Scientist: The target is UDP-4-amino-4,6-dideoxy-N-acetyl-beta-L-altrosamine N-acetyltransferase from Bacillales.

Target sequence: MNPDDFKLVRLEEEHLAVVLKWRNSDKVRKMMYNENIITNEEHVKWFESLRNSEVTQLKVLLYLETPIGVVNFNKINHFDNTCYWGFYIGESNAPKGSGTMLGYLALSYIFENQNIRKVCSEIIAYNTQSVIFHQRMGFLEEGRLIEQVNKENELIDVILMAKFKHHWDHFKVELEEQIRRHH

Starting minibinder sequence: MTDEEALVEALYLLAKHADPDELTDEEAEIVLRGVRYFPRSELGRRLRERYPGLTDEQILYRIASVAEWAAER

Colleague: All the structures and outcomes here are computed predictions, not experimental measurements.

Scientist: What does V35N do in the binder's helix 2?

Colleague: It ranks far lower than the starting design. Val35 only grazes the target's Gln135, yet with asparagine there is no reliable pose. So faint a contact does not explain the drop.

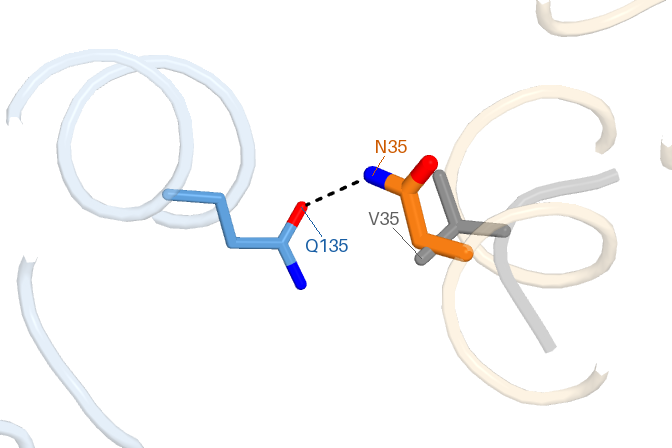
V35N beside the target's Gln135, with the old side chain gray, the new one orange and target residues blue. Each close-up shows one of several predicted models, with close polar atoms joined by dashes; the discussion ignores those that don't recur across predictions.

Scientist: And V35T, which keeps valine's branched shape?

Colleague: That also ranks far lower, with no dependable placement on the target. Threonine essentially trades a methyl for a hydroxyl, so both results suggest that this position needs to be nonpolar, perhaps for the binder's own packing.

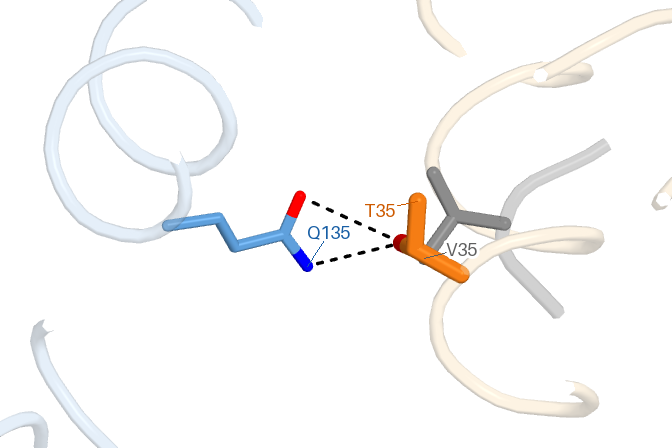
V35T near the target's Gln135.

Scientist: What about L14Q+E22Y, in helix 1 and the following loop?

Colleague: The pair falls far below the start. Leu14 hydrogen-bonds through its backbone to the target's Arg136, and Glu22 rests against the target's Lys96, but the variant's pose is uncertain. Glutamine has the same backbone, so any harm there is probably indirect, and I cannot separate the two substitutions.

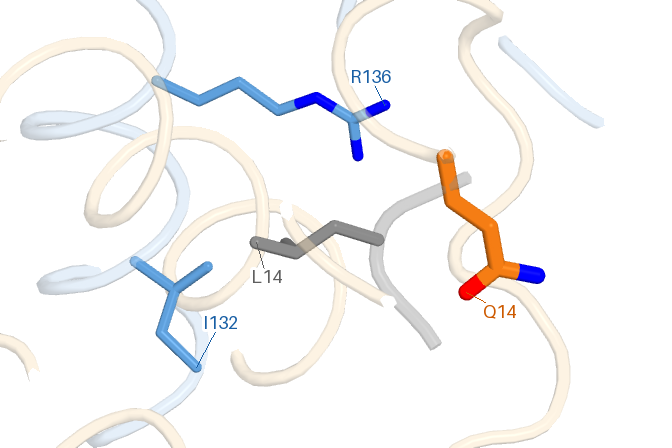
L14Q with the target's Ile132 and Arg136, the variant overlaid on the earlier design's pose.

Scientist: How does Q58Y fare in helix 4?

Colleague: Far lower, and the complex cannot be placed with confidence. Gln58 only brushes the target's Leu140. A rigid aromatic ring may be hard to accommodate here, though the old contact offers little evidence.

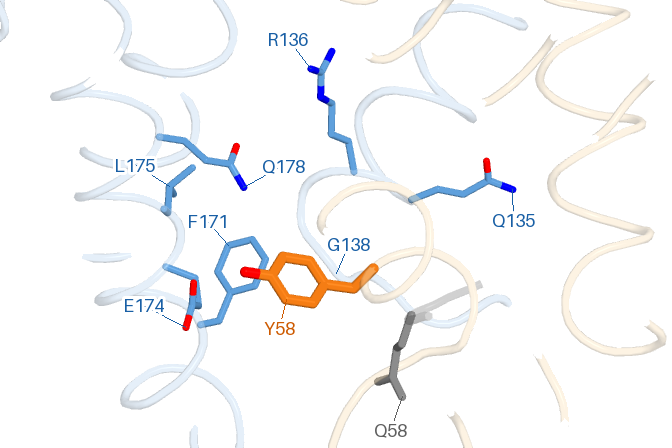
Q58Y among target residues including Gln135, Gly138, Phe171 and Glu174.

Scientist: Further along that helix, what happens with W69Q?

Colleague: The ranking drops a long way. Trp69 lies against the target's Arg181, and with glutamine no convincing pose emerges. Aromatic faces pair well with arginine's flat, charged end, and a small amide is probably a poor substitute.

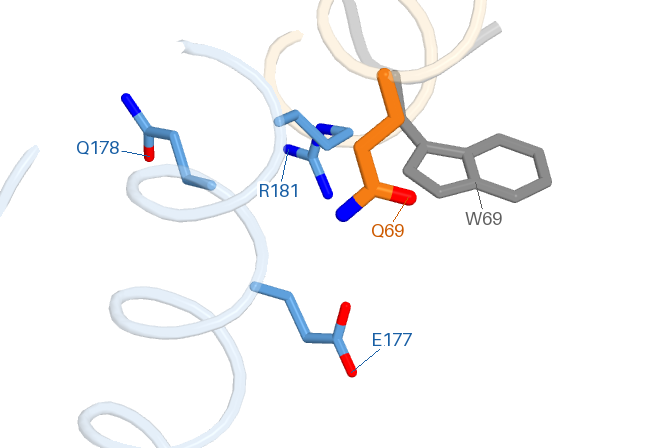
W69Q with the target's Glu177, Gln178 and Arg181, the variant overlaid on the earlier design's pose.

Scientist: And W69Y?

Colleague: It ranks about level with the start. Tyrosine sits against the target's Arg181 as tryptophan does, which suggests that an aromatic ring is what matters. With no gain, the working design keeps Trp69.

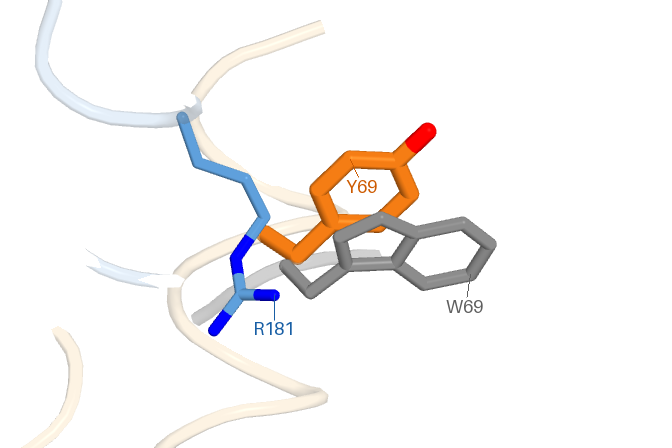
W69Y beside the target's Arg181.

Scientist: What comes of Y61Q, also in helix 4?

Colleague: A much lower rank. Tyr61 hydrogen-bonds to the target's Gln135 and packs against both that residue and Arg136, while the variant has no trustworthy pose. Glutamine can still form hydrogen bonds, so the ring's broad packing surface is the likelier loss.

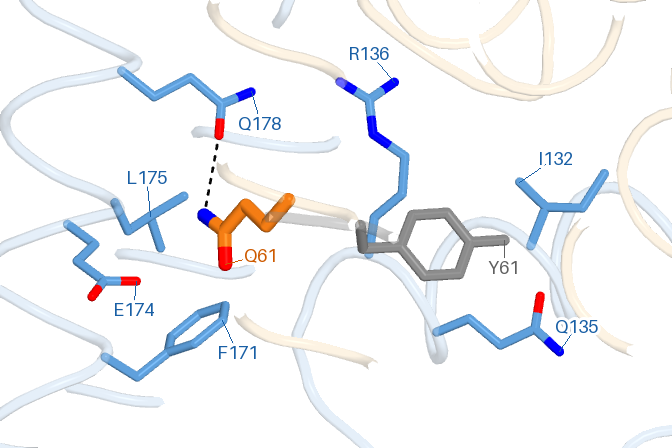
Y61Q among target residues including Ile132, Gln135 and Arg136.

Scientist: How about P20S, in the loop after helix 1?

Colleague: The rank is essentially unchanged. Serine retains proline's packing against the target's Gln129, Ile132 and Phe133, and adds a hydrogen bond to the Gln129 backbone. However, the binder's Asp19 loses its bonds to the target's Gly97 and Ser98 backbones and Thr100 side chain. Gain and loss may cancel, and Pro20 stays.

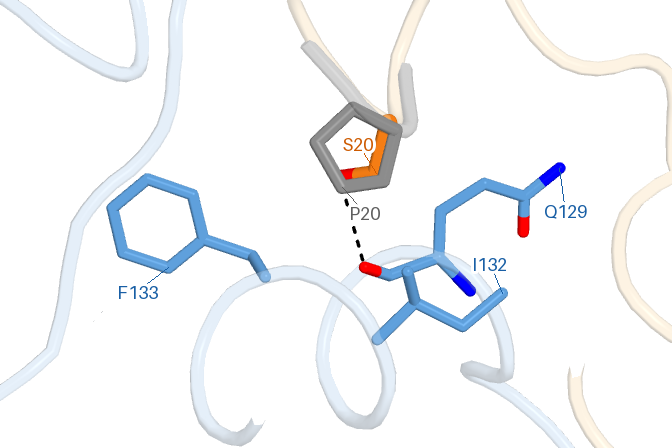
P20S against the target's Gln129, Ile132 and Phe133.

Scientist: What does L60F do in helix 4?

Colleague: It ranks higher and becomes the working design. Neither leucine nor phenylalanine touches the target consistently, and the binder's Leu14 and His17 actually lose their backbone hydrogen bonds to the target's Arg136. The contacts do not explain the gain, though a larger hydrophobic side chain might improve packing within the binder.

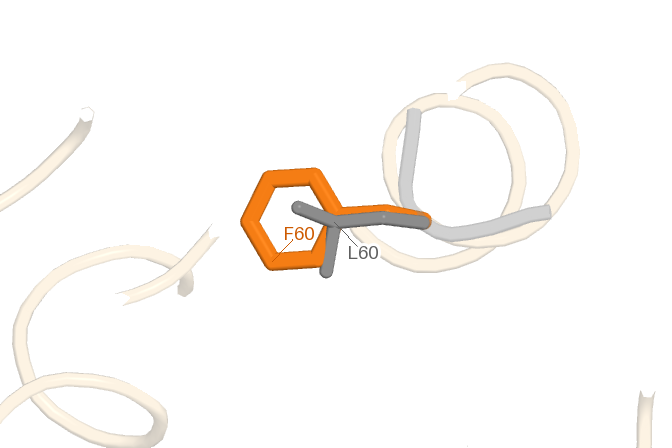
L60F, with no target residue near enough to be shown.

Scientist: With Phe60 in place, what about R62H?

Colleague: This ranks higher again, so His62 is carried forward. In the working design, Arg62 has a salt bridge to the target's Glu174 and a hydrogen bond to its His170. Histidine simply hydrogen-bonds to Glu174. Elsewhere, the binder's Ser65 settles against the target's Gln178, while the binder's Glu57 loses a hydrogen bond to Gln135. Helix 4 may sit a little differently without arginine's bulky tip.

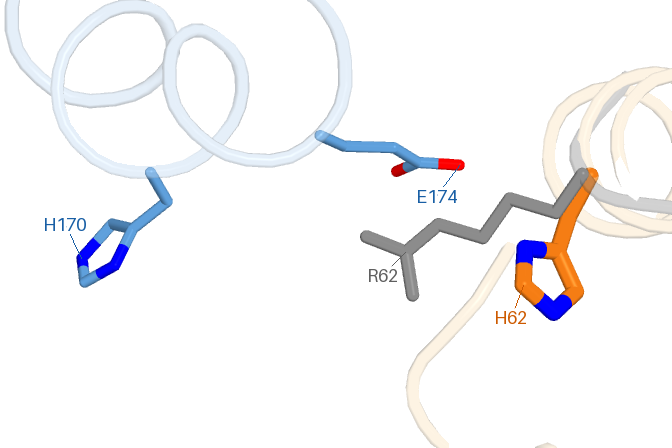
R62H with the target's His170 and Glu174.

Scientist: Back in helix 2, how does L32G do?

Colleague: It ranks far below the working design. Leu32 packs against the target's Thr128 and Ile132, and with glycine the binder finds no clear pose. Removing the side chain takes away hydrophobic contact, and glycine's flexibility may also weaken the helix.

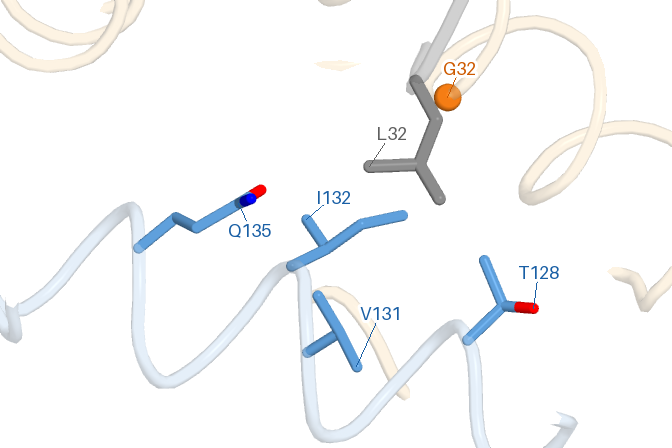
L32G facing the target's Thr128, Val131, Ile132 and Gln135.

Scientist: And P20D+E72R, pairing the loop with the end of helix 4?

Colleague: Together they rank lower. Where proline packs against the target's Gln129, Ile132 and Phe133, Asp20 instead contacts Gly97, hydrogen-bonds to Gly99 and Thr100, and forms a salt bridge with Arg136. The binder's Asp19 shifts from the target's Gly99 toward Lys96, and its Ala18 loses a backbone bond to Arg136. Glu72 skims the target's Arg181 and His182, and Arg72 skims only His182. The new polar contacts may not repay the lost packing, but either substitution could be responsible.

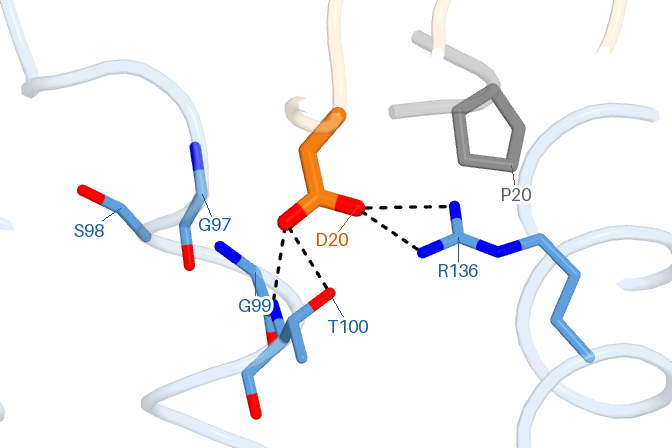
P20D with the target's Gly97 to Thr100 and Arg136, the old binder overlaid on the new pose.

Scientist: What happens with H62K?

Colleague: It ranks about the same, so His62 remains. Lysine turns the hydrogen bond with the target's Glu174 into a salt bridge. The binder's Glu57 regains its bond to the target's Gln135, while Ser65 loses its contact with Gln178. A positive charge thus seems acceptable but unnecessary, and the Ser65 contact is unlikely to be the whole reason histidine outranks arginine.

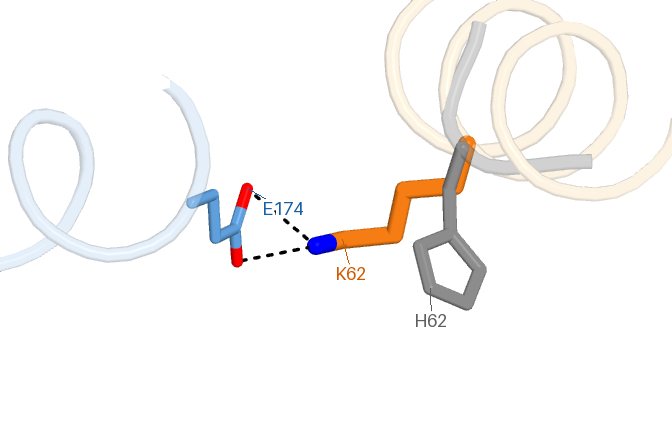
H62K beside the target's Glu174.

Scientist: How does L14M+T24M fare, in helix 1 and the loop?

Colleague: Much lower, with no well-defined pose. In the working design, Leu14 just grazes the target's Ile132, and Thr24 its Gln129. These slight contacts do not account for the result. Either residue could be helping to shape the binder's loop.

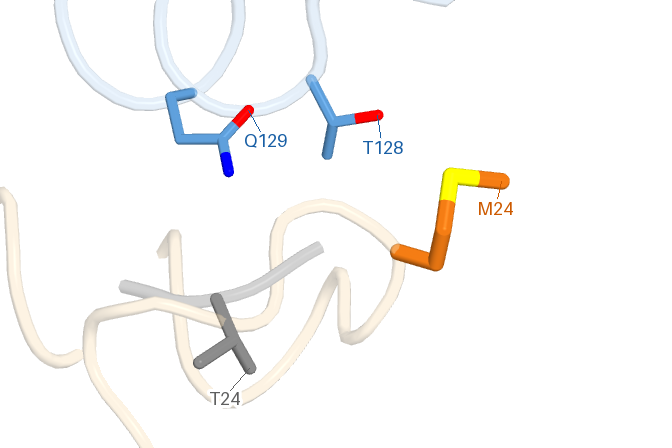
T24M with the target's Thr128 and Gln129, the variant overlaid on the earlier design's pose.

Scientist: And L14I+Y61D?

Colleague: That pair ranks far lower too, and its placement is unreliable. Leu14 has only that light touch on the target's Ile132, whereas Tyr61 now covers Ile132, Gln135 and Arg136 and hydrogen-bonds to Gln135. Losing the ring is a plausible cause, given Y61Q, but isoleucine may contribute. Leu14 has only been changed alongside other residues, so its own role is unresolved.

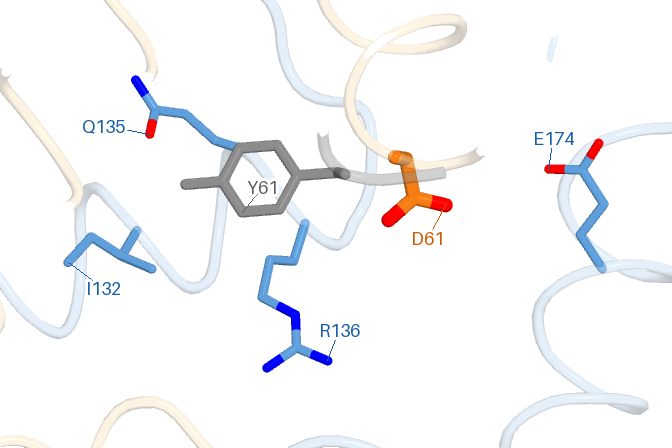
Y61D with the target's Ile132, Gln135, Arg136 and Glu174.

Scientist: What about E22Q by itself, in the loop?

Colleague: It ranks lower. Glutamine rests against the target's Lys96 just as glutamate does, so the contacts show no cause. The side chains are similar in size, which suggests that a negative charge near the lysine helps even without a salt bridge.

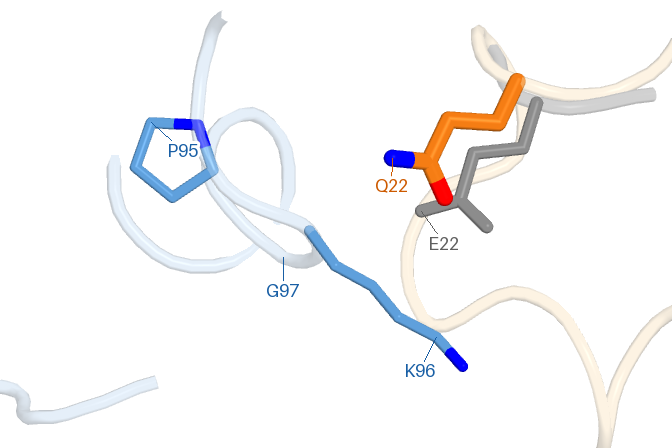
E22Q near the target's Pro95, Lys96 and Gly97.

Scientist: What comes of P20A+E57V, in the loop and helix 4?

Colleague: This variant ranks higher and takes over as the working design. Ala20 preserves proline's packing against the target's Gln129, Ile132 and Phe133, and Val57 lies against Gln135 as glutamate does. The binder's Leu14 and His17 recover their backbone bonds to the target's Arg136, and its Leu23 now packs against Ile132. The loop may be seating better, but neither substitution is tested alone, so the credit belongs to the pair.

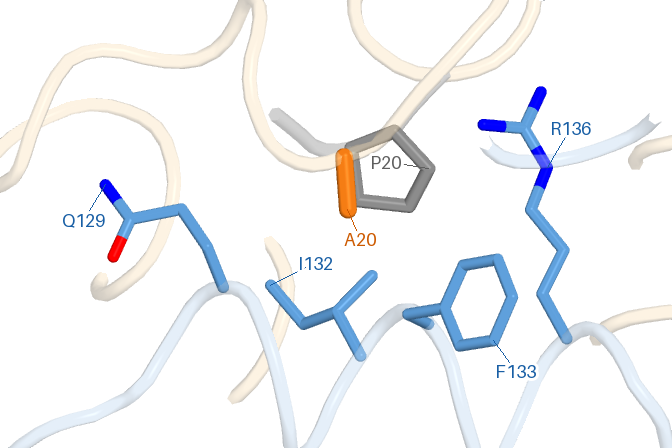
P20A with the target's Gln129, Ile132, Phe133 and Arg136.

Scientist: And L32F in helix 2?

Colleague: The rank falls far below the working design's. Phenylalanine keeps leucine's contacts with the target's Thr128 and Ile132 and also reaches Val131. But the binder's Ala28 and Glu29 lose their hold on Thr128, and its Ala18 loses the backbone bond to Arg136, while Ser65 gains one to the target's Arg181. The ring may push helix 2 out of position. Taken with L32G, this points to a site suited to leucine's size.

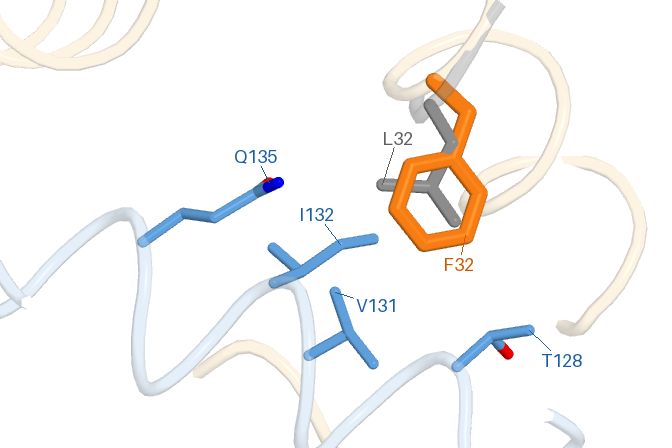
L32F facing the target's Thr128, Val131, Ile132 and Gln135.

Scientist: Which design is best overall?

Colleague: The one carrying P20A+E57V+L60F+R62H. It ranks far higher than the start, and its interface is predicted with confidence.

Final sequence: MTDEEALVEALYLLAKHADADELTDEEAEIVLRGVRYFPRSELGRRLRERYPGLTDVQIFYHIASVAEWAAER

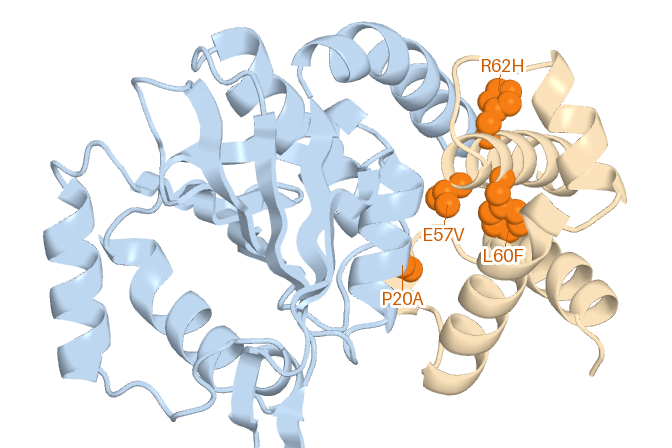
The whole final complex, with the target pale blue, the binder pale orange and side chains that differ from the start as orange spheres.

Scientist: So what does this target want from a binder?

Colleague: The predictions favor close packing on the target's helix from Thr128 to Arg136. The binder's Ala20, Leu23, Val31, Leu32 and Tyr61 surround Ile132 there. Position 32 suits a medium-sized aliphatic side chain, position 61 appears to need its aromatic ring, and position 20 accepts compact, uncharged residues.

Polar contacts frame that patch. The binder's Asp19 hydrogen-bonds along the target's Gly97 to Thr100, and the backbones of Leu14, His17 and Ala18 engage Arg136, although no variant tests these bonds in isolation. The predictions prefer glutamate at binder position 22 near the target's Lys96, histidine or lysine at 62 facing Glu174, and an aromatic residue at 69 against Arg181. They also favor Phe60, which has no steady contact with the target.

They argue against polar residues at binder position 35, glycine or phenylalanine at 32, tyrosine at 58, and glutamine at 22, 61 or 69. Changes at 14 call for caution, since every pair that includes one ranks far lower. Across these models, an extra contact is no guarantee of a higher rank, and a residue that hardly meets the target can still matter greatly.